Interviewer: The target is an HhH-GPD domain-containing protein from Lactobacillales, possibly just one domain of it: MLNNESARQLIEEIIKLYPDAKPTMRYENPFQLMLVVILSAQATDASVEKVTDKLFERYPNPEAVVQSSPEEIEGYINSIGLYRNKAKYIYKSSQQLLDNFQGQVPQ

The starting design is a 94-residue minibinder: SSQIEYVLLSQEFDDDDEGFDADFEIFLNTLRFVFERRGQGRLGEVRARLIDALRRLDRDAAREFRRIFRVEFRRSGGDADIAVLRALAAVLNR

Modelled complex:
Amino acid sequence: MLNNESARQLIEEIIKLYPDAKPTMRYENPFQLMLVVILSAQATDASVEKVTDKLFERYPNPEAVVQSSPEEIEGYINSIGLYRNKAKYIYKSSQQLLDNFQGQVPQ
Amino acid sequence: SSQIEYVLLSQEFDDDDEGFDADFEIFLNTLRFVFERRGQGRLGEVRARLIDALRRLDRDAAREFRRIFRVEFRRSGGDADIAVLRALAAVLNR
Repeated sequence: MLNNESARQLIEEIIKLYPDAKPTMRYENPFQLMLVVILSAQATDASVEKVTDKLFERYPNPEAVVQSSPEEIEGYINSIGLYRNKAKYIYKSSQQLLDNFQGQVPQ
Repeated sequence: SSQIEYVLLSQEFDDDDEGFDADFEIFLNTLRFVFERRGQGRLGEVRARLIDALRRLDRDAAREFRRIFRVEFRRSGGDADIAVLRALAAVLNR
């Protein structure tokens, strides 16, 4: 029966088998997760990661998104496939968070 | 995260075919993410097979699936598993 210490050791042995596994930083909070989920549809992680730094800086919360426009959002993500629909999705989802949940990020 | 999941899964789609196709792909990616967060094992394998089946729907079936999914998702208080199963069963029985 594995206890927590044995489980940790097993995970560490597995990681040693993949020493060059590339770590990916995708998001730091639930709102950023929402953006990543939208952006990732039919898109590579590499292409999404190219836009997330500036996108997250420009849009730290739903309020910033709704004060912008789908057209401005497109300018941050136009290197990604489906970017027009993704921009609309980002805008509409942020509006619904504000309308229905006052911009609160779910727990 | 349940509020974000609800918002993402309940979005209205564009009416035109290209807009619908793009929105459906975003929707399927959201479903995949929701299912992956709920765990692995046999239920995770079943959920992955459901996503694969949804990707193979033609557009008319996908539109009908999406319509039924939204109704069932709201009726169930945001239960994506039940909504997918009921909507898929309805579409496959036509």

How does it sit?

Designer: Every structure and outcome here is a model's prediction, with nothing measured in an assay. From the binder's first helix, Ile4, Val7 and Leu8 cover a largely hydrophobic patch that includes target Met34, Ile38, Tyr89, Leu97 and Phe101. The following loop makes polar contacts. On the binder's second helix, Asp23 hydrogen-bonds to target Asn85, Ile26 nestles among target Ile38, Ala41, Asn85, Lys86 and Tyr89, and binder Phe33 rests on target Val37.

Interviewer: Call the best design so far the incumbent, with each mutant built on it and compared with it. Does S10N with E36R weaken or strengthen association?

Designer: It strengthens the predicted association, so both changes are kept. The contacts don't explain why. Binder position 10, in the first helix, only grazes target Gln96 before and after. Binder position 36, in the second, reverses its charge without finding a steady partner.

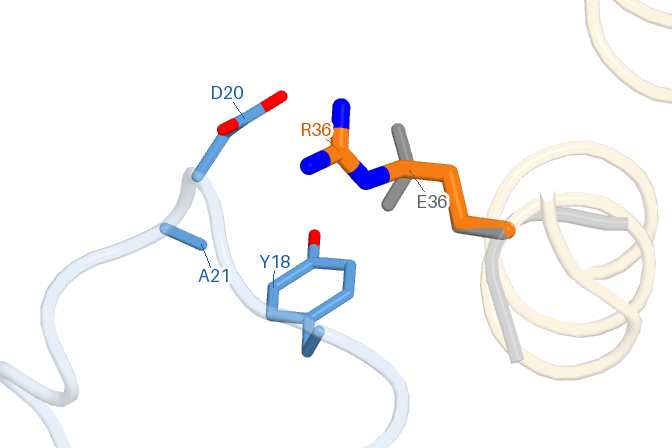
Binder change E36R near target Tyr18, Asp20 and Ala21, with the old binder laid onto the new pose, the old side chain gray, the new one orange and target residues blue. Each close-up shows one of several predicted models, with close polar atoms joined by dashes; the discussion ignores those that don't recur across predictions.

Interviewer: How would you characterise the impact of D14M on the bound state?

Designer: The modelled bound state is destabilised. In the binder's loop, Asp14 hydrogen-bonds to target Asn85 and forms a salt bridge with target Lys88. Methionine lies against that lysine but makes neither polar interaction, which probably accounts for the loss. Aspartate stays.

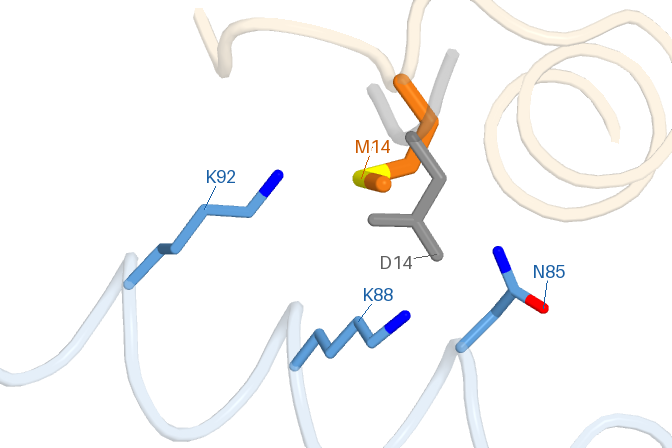
Binder change D14M with target Asn85, Lys88 and Lys92.

Interviewer: True or false: the Q3V mutant binds less tightly than the incumbent.

Designer: True, it is predicted to bind less tightly and is dropped. At this first-helix position, both glutamine and valine touch target Phe101, so the contacts offer no clear reason. A short, branched side chain may suit the spot less well.

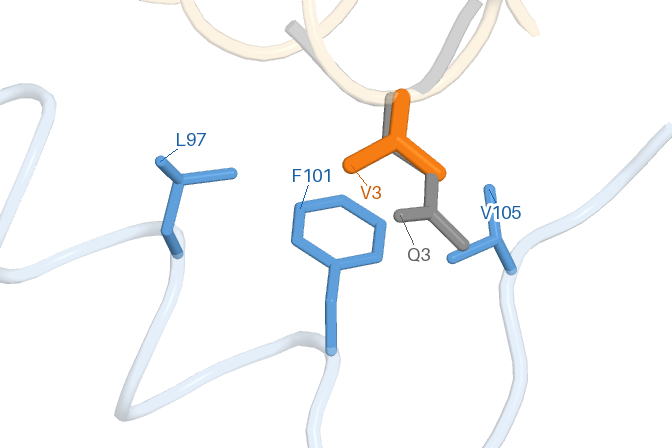
Binder change Q3V with target Leu97, Phe101 and Val105, the old binder laid onto the new pose.

Interviewer: Does A48V weaken or strengthen association?

Designer: It strengthens it in the model, and this mutant becomes the incumbent. Ala48, in the binder's third helix, has no steady target contact, whereas valine just brushes target Tyr18. Binder Leu8 also gains contact with target Val37, so the benefit may be partly indirect.

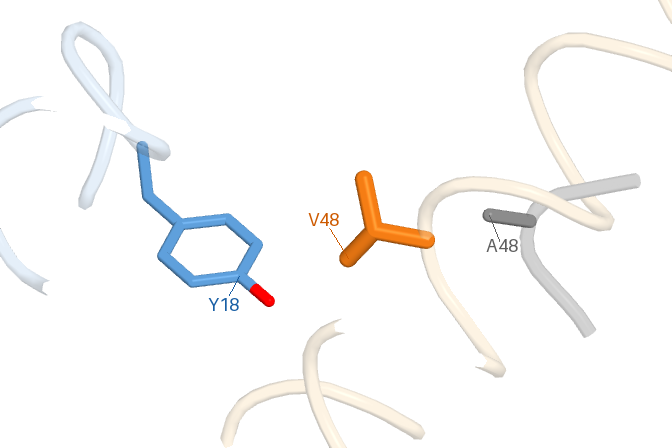
Binder change A48V beside target Tyr18.

Interviewer: What do F13W and N29F together do to the bound state?

Designer: They greatly destabilise the predicted complex, and neither is kept. Asn29, in the binder's second helix, hydrogen-bonds to the backbone of target Val37. Phenylalanine lies against target Val37, Ser40 and Ala41 but cannot make that bond. In the binder's loop, Phe13 rests on target Tyr89, which tryptophan hardly reaches. The pose shifts, binder Leu8 loses its packing against that tyrosine, and binder Gln11 loses target Lys92 and Gln96. The blame can't be assigned to either change alone.

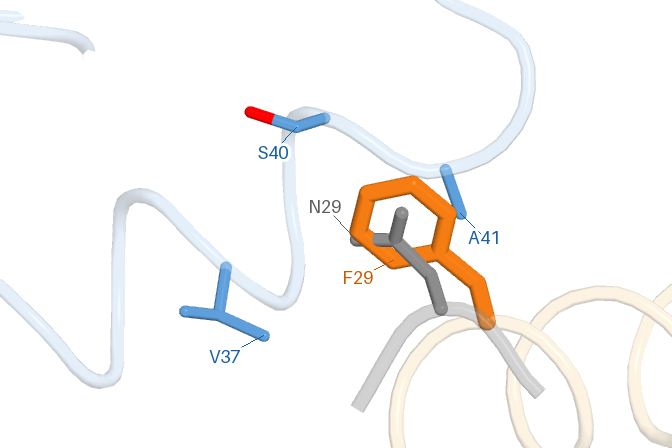
Binder change N29F with target Val37, Ser40 and Ala41.

Interviewer: True or false: the T30V mutant binds less tightly than the incumbent.

Designer: False; it is expected to bind more tightly, and the change carries forward. Both side chains touch target Val37 from the binder's second helix. Valine has a methyl in place of threonine's hydroxyl, plausibly a better match for that nonpolar neighbour. The pose also shifts, with binder Leu8 leaving target Val37 and binder Asp23 leaving target Tyr89.

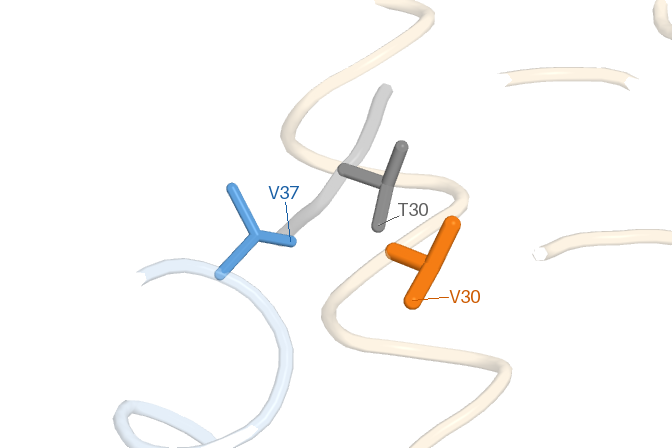
Binder change T30V beside target Val37.

Interviewer: Does Q3M with R37Y weaken or strengthen association?

Designer: It does neither appreciably in the prediction, so the incumbent stands. Binder Gln3 touches target Phe101 and Pro106, and methionine retains only the former. Arg37, in the binder's second helix, skims target Leu33, while tyrosine has no steady contact. The changes could each be minor or could offset one another.

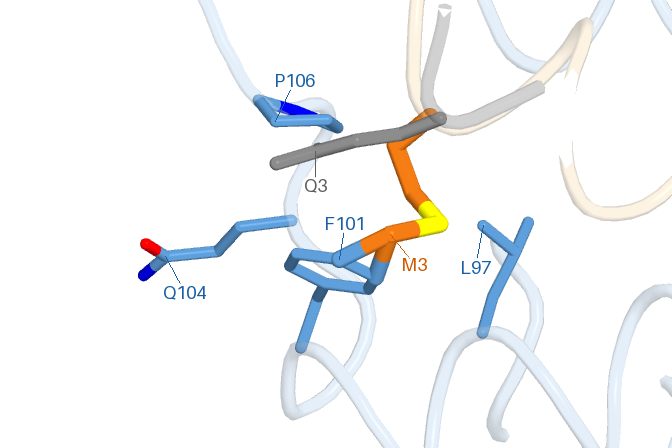
Binder change Q3M with target Leu97, Phe101, Gln104 and Pro106.

Interviewer: How does I26K affect the bound state?

Designer: The computed bound state is severely destabilised, so isoleucine stays. Binder Ile26 fits among target Ala41, Asn85, Lys86 and Tyr89. The mutant can't be placed reliably, leaving no new contacts to read. A likely problem is burying a positive charge in a snug site beside a target lysine.

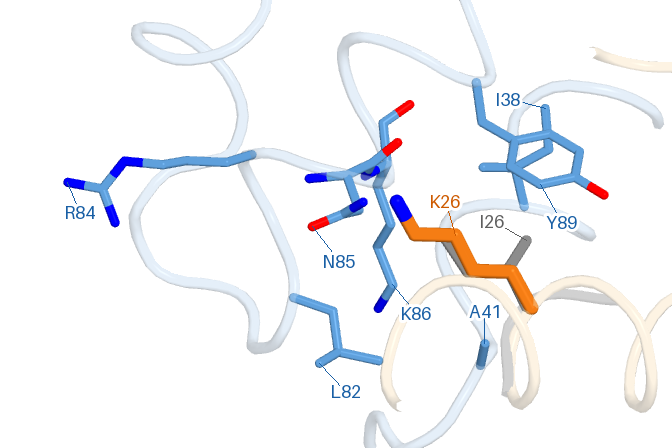
Binder change I26K laid onto the earlier design's pose, with target Ile38, Ala41, Leu82, Arg84, Asn85, Lys86 and Tyr89.

Interviewer: True or false: the mutant with Q40L and A89R binds less tightly than the incumbent.

Designer: False; predicted binding is tighter, and both changes are adopted. They lie in the binder's third and fifth helices, and neither position steadily touches the target before or after. Binder Asp23 regains contact with target Tyr89, but that hardly settles the cause. An effect on the binder's own fold is possible.

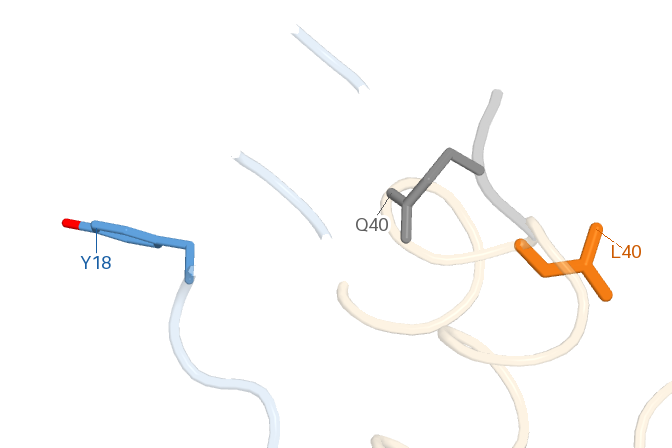
Binder change Q40L with target Tyr18.

Interviewer: Do Q3D and N29H together weaken or strengthen association?

Designer: They weaken the modelled association sharply and are discarded. At binder position 3, aspartate only skims target Leu97 and Phe101, and its charge seems ill suited to them. Binder His29 keeps the bond to the backbone of target Val37 and adds one to target Ser40. Binder Asn10 gains hydrogen bonding to target Gln96, but binder Gln11 loses its own bond there. Also gone are binder Glu12's backbone bond to target Lys92 and binder Leu8's packing against target Tyr89. New bonds can come with a net loss, and either change could be responsible.

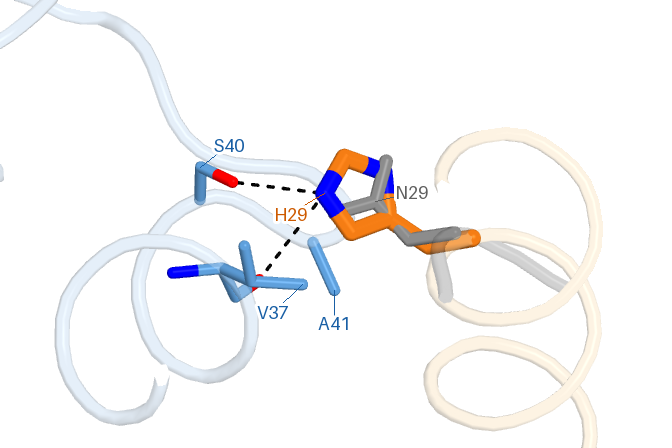
Binder change N29H with target Val37, Ser40 and Ala41.

Interviewer: How would you characterise the bound state with A22N and F33L?

Designer: It is predicted to be strongly destabilised, so the incumbent stays. On the binder's second helix, Ala22 sits against target Asn85, and Phe33 covers target Leu33 and Val37. The mutant has no dependable pose. Asparagine might crowd a close fit, or leucine might cover less than the ring does, but the effects can't be separated.

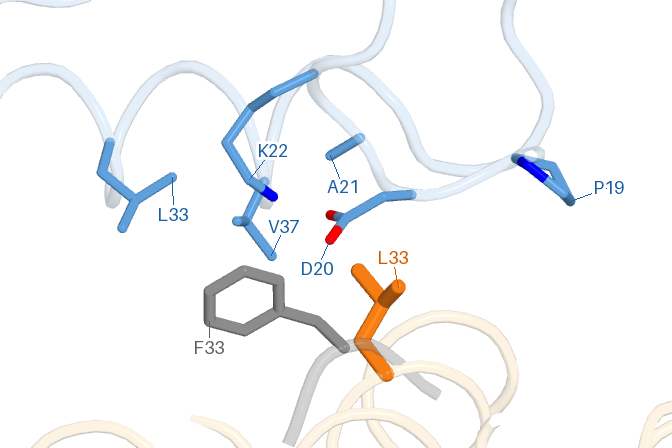
Binder change F33L laid onto the earlier design's pose, with target Pro19, Asp20, Ala21, Lys22, Leu33 and Val37.

Interviewer: True or false: the mutant with Y6L and I26F binds less tightly than the incumbent.

Designer: True, it is predicted to bind far less tightly, and neither change is kept. Tyr6, in the binder's first helix, has no steady target contact, while binder Ile26 is closely surrounded by target residues including Ile38 and Tyr89. The mutant's placement is uncertain. I suspect the ring is too bulky for that site, though Y6L may contribute.

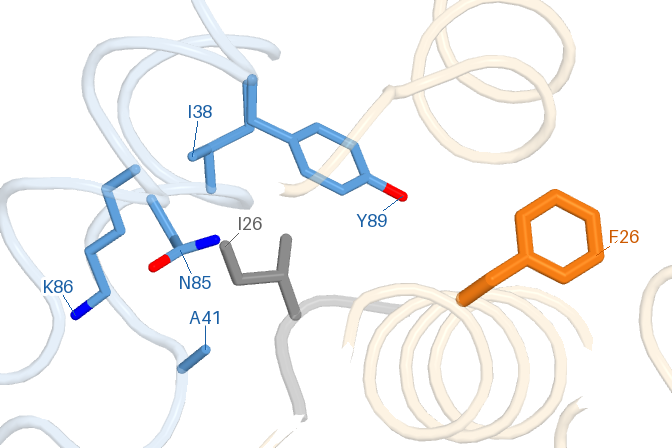
Binder change I26F laid onto the earlier design's pose, with target Ile38, Ala41, Asn85, Lys86 and Tyr89.

Interviewer: Does L8F with N29S weaken or strengthen association?

Designer: Neither; computed binding is about equal, so the incumbent remains. Binder Phe8 preserves leucine's contacts with target Met34, Ile38 and Tyr89 and also reaches target Ser93. Binder Ser29, like asparagine, bonds to the backbone of target Val37 and touches target Ala41. Some packing elsewhere rearranges, but retaining those roles may be why the pair is tolerated.

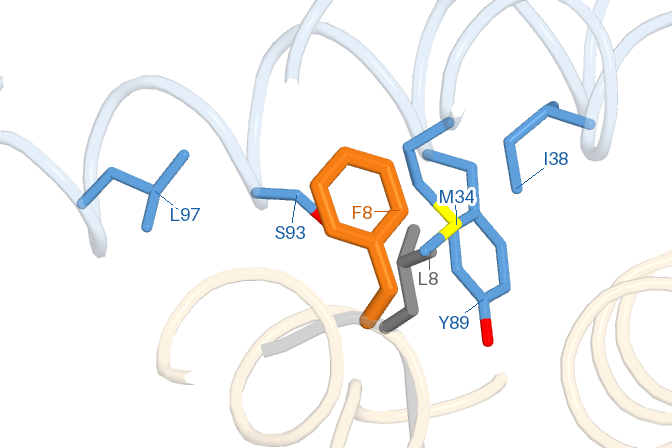
Binder change L8F with target Met34, Ile38, Tyr89, Ser93 and Leu97.

Interviewer: What is the impact of Q11L on the bound state?

Designer: It is heavily destabilised in the model, so glutamine stays. From the binder's loop, Gln11 lies along target Tyr89 and Lys92 and hydrogen-bonds to target Ser93 and Gln96. Leucine keeps the packing, but its side chain cannot form those bonds. The pose shifts, binder Leu8 loses its hold on target Tyr89, and binder Val7 leaves target Phe101. The amide probably helps hold the first helix in position.

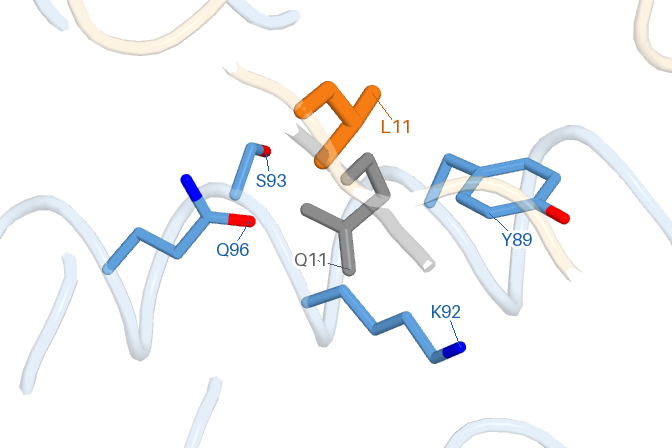
Binder change Q11L with target Tyr89, Lys92, Ser93 and Gln96.

Interviewer: True or false: the D23Y mutant binds less tightly than the incumbent.

Designer: True, expected binding is much weaker, and the change is dropped. Binder Asp23 bonds to target Asn85 and leans on target Tyr89. No trustworthy pose emerges with tyrosine, so I can only infer that the large ring disrupts a compact polar contact.

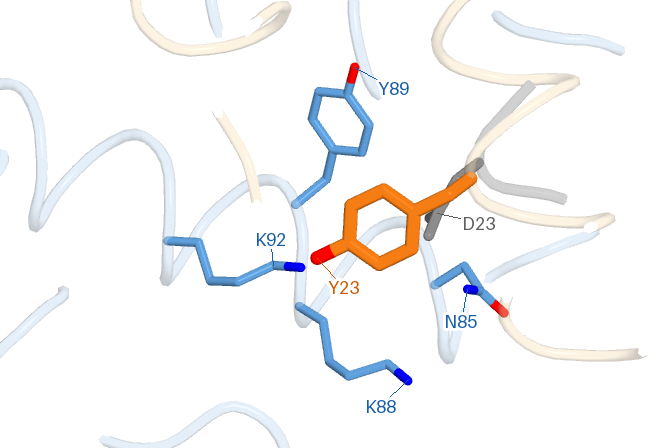
Binder change D23Y laid onto the earlier design's pose, with target Asn85, Lys88, Tyr89 and Lys92.

Interviewer: Does R36Y weaken or strengthen association?

Designer: It greatly weakens the predicted association, so arginine stays. Binder Arg36 lightly touches target Tyr18 and Asp20. Tyrosine instead settles against target Ala21, Lys22 and Pro23, and the pose shifts, bringing binder Leu40 and Arg42 against target Ile15 and Tyr18 respectively. The added contacts don't explain the loss. Perhaps the new pose is less favourable, or a positive charge near target Asp20 helps.

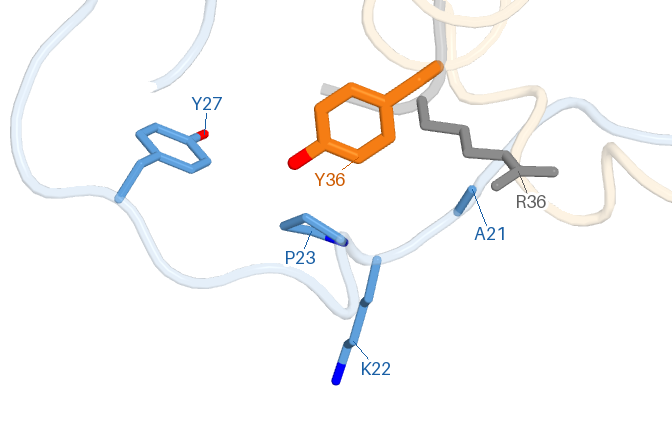
Binder change R36Y with target Ala21, Lys22, Pro23 and Tyr27, the old binder laid onto the new pose.

Interviewer: Which design comes out best overall?

Designer: The one carrying S10N, T30V, E36R, Q40L, A48V and A89R, which is predicted to bind far better than the start, with a confidently modelled interface: SSQIEYVLLNQEFDDDDEGFDADFEIFLNVLRFVFRRRGLGRLGEVRVRLIDALRRLDRDAAREFRRIFRVEFRRSGGDADIAVLRALRAVLNR

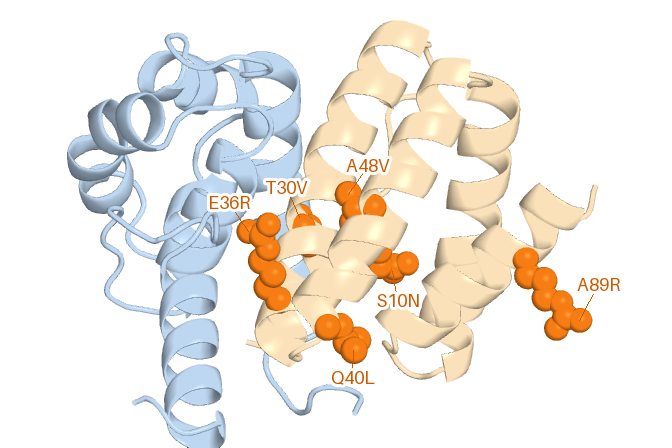
The whole final complex, with the target pale blue, the binder pale orange and side chains that differ from the start as orange spheres.

Interviewer: What does this target want from a binder?

Designer: The predictions favor a hydrophobic face held in place by polar contacts. Binder Ile4, Val7, Leu8, Ile26, Val30 and Phe33 form that face, although the case for the first two rests on contacts alone. Valine is preferred to threonine at binder position 30 and to alanine at the peripheral position 48.

For the polar contacts, they favor binder Gln11 bonding to target Ser93 and Gln96, binder Asp14 pairing with target Lys88, and binder Asp23 bonding to target Asn85. Binder position 29 seems suited to a small hydrogen-bond donor: asparagine, or serine when accompanied by L8F.

On the binder, they argue against lysine at 26, valine at 3, tyrosine at 23 or 36, and trading the polar groups at 11 or 14 for hydrophobic ones. Rings at 26 or 29, aspartate at 3, asparagine at 22 and leucine at 33 are suspect too, though each appears only in a paired change. Extra contact is not favored when it displaces the existing hydrogen bonds and packing around target Tyr89.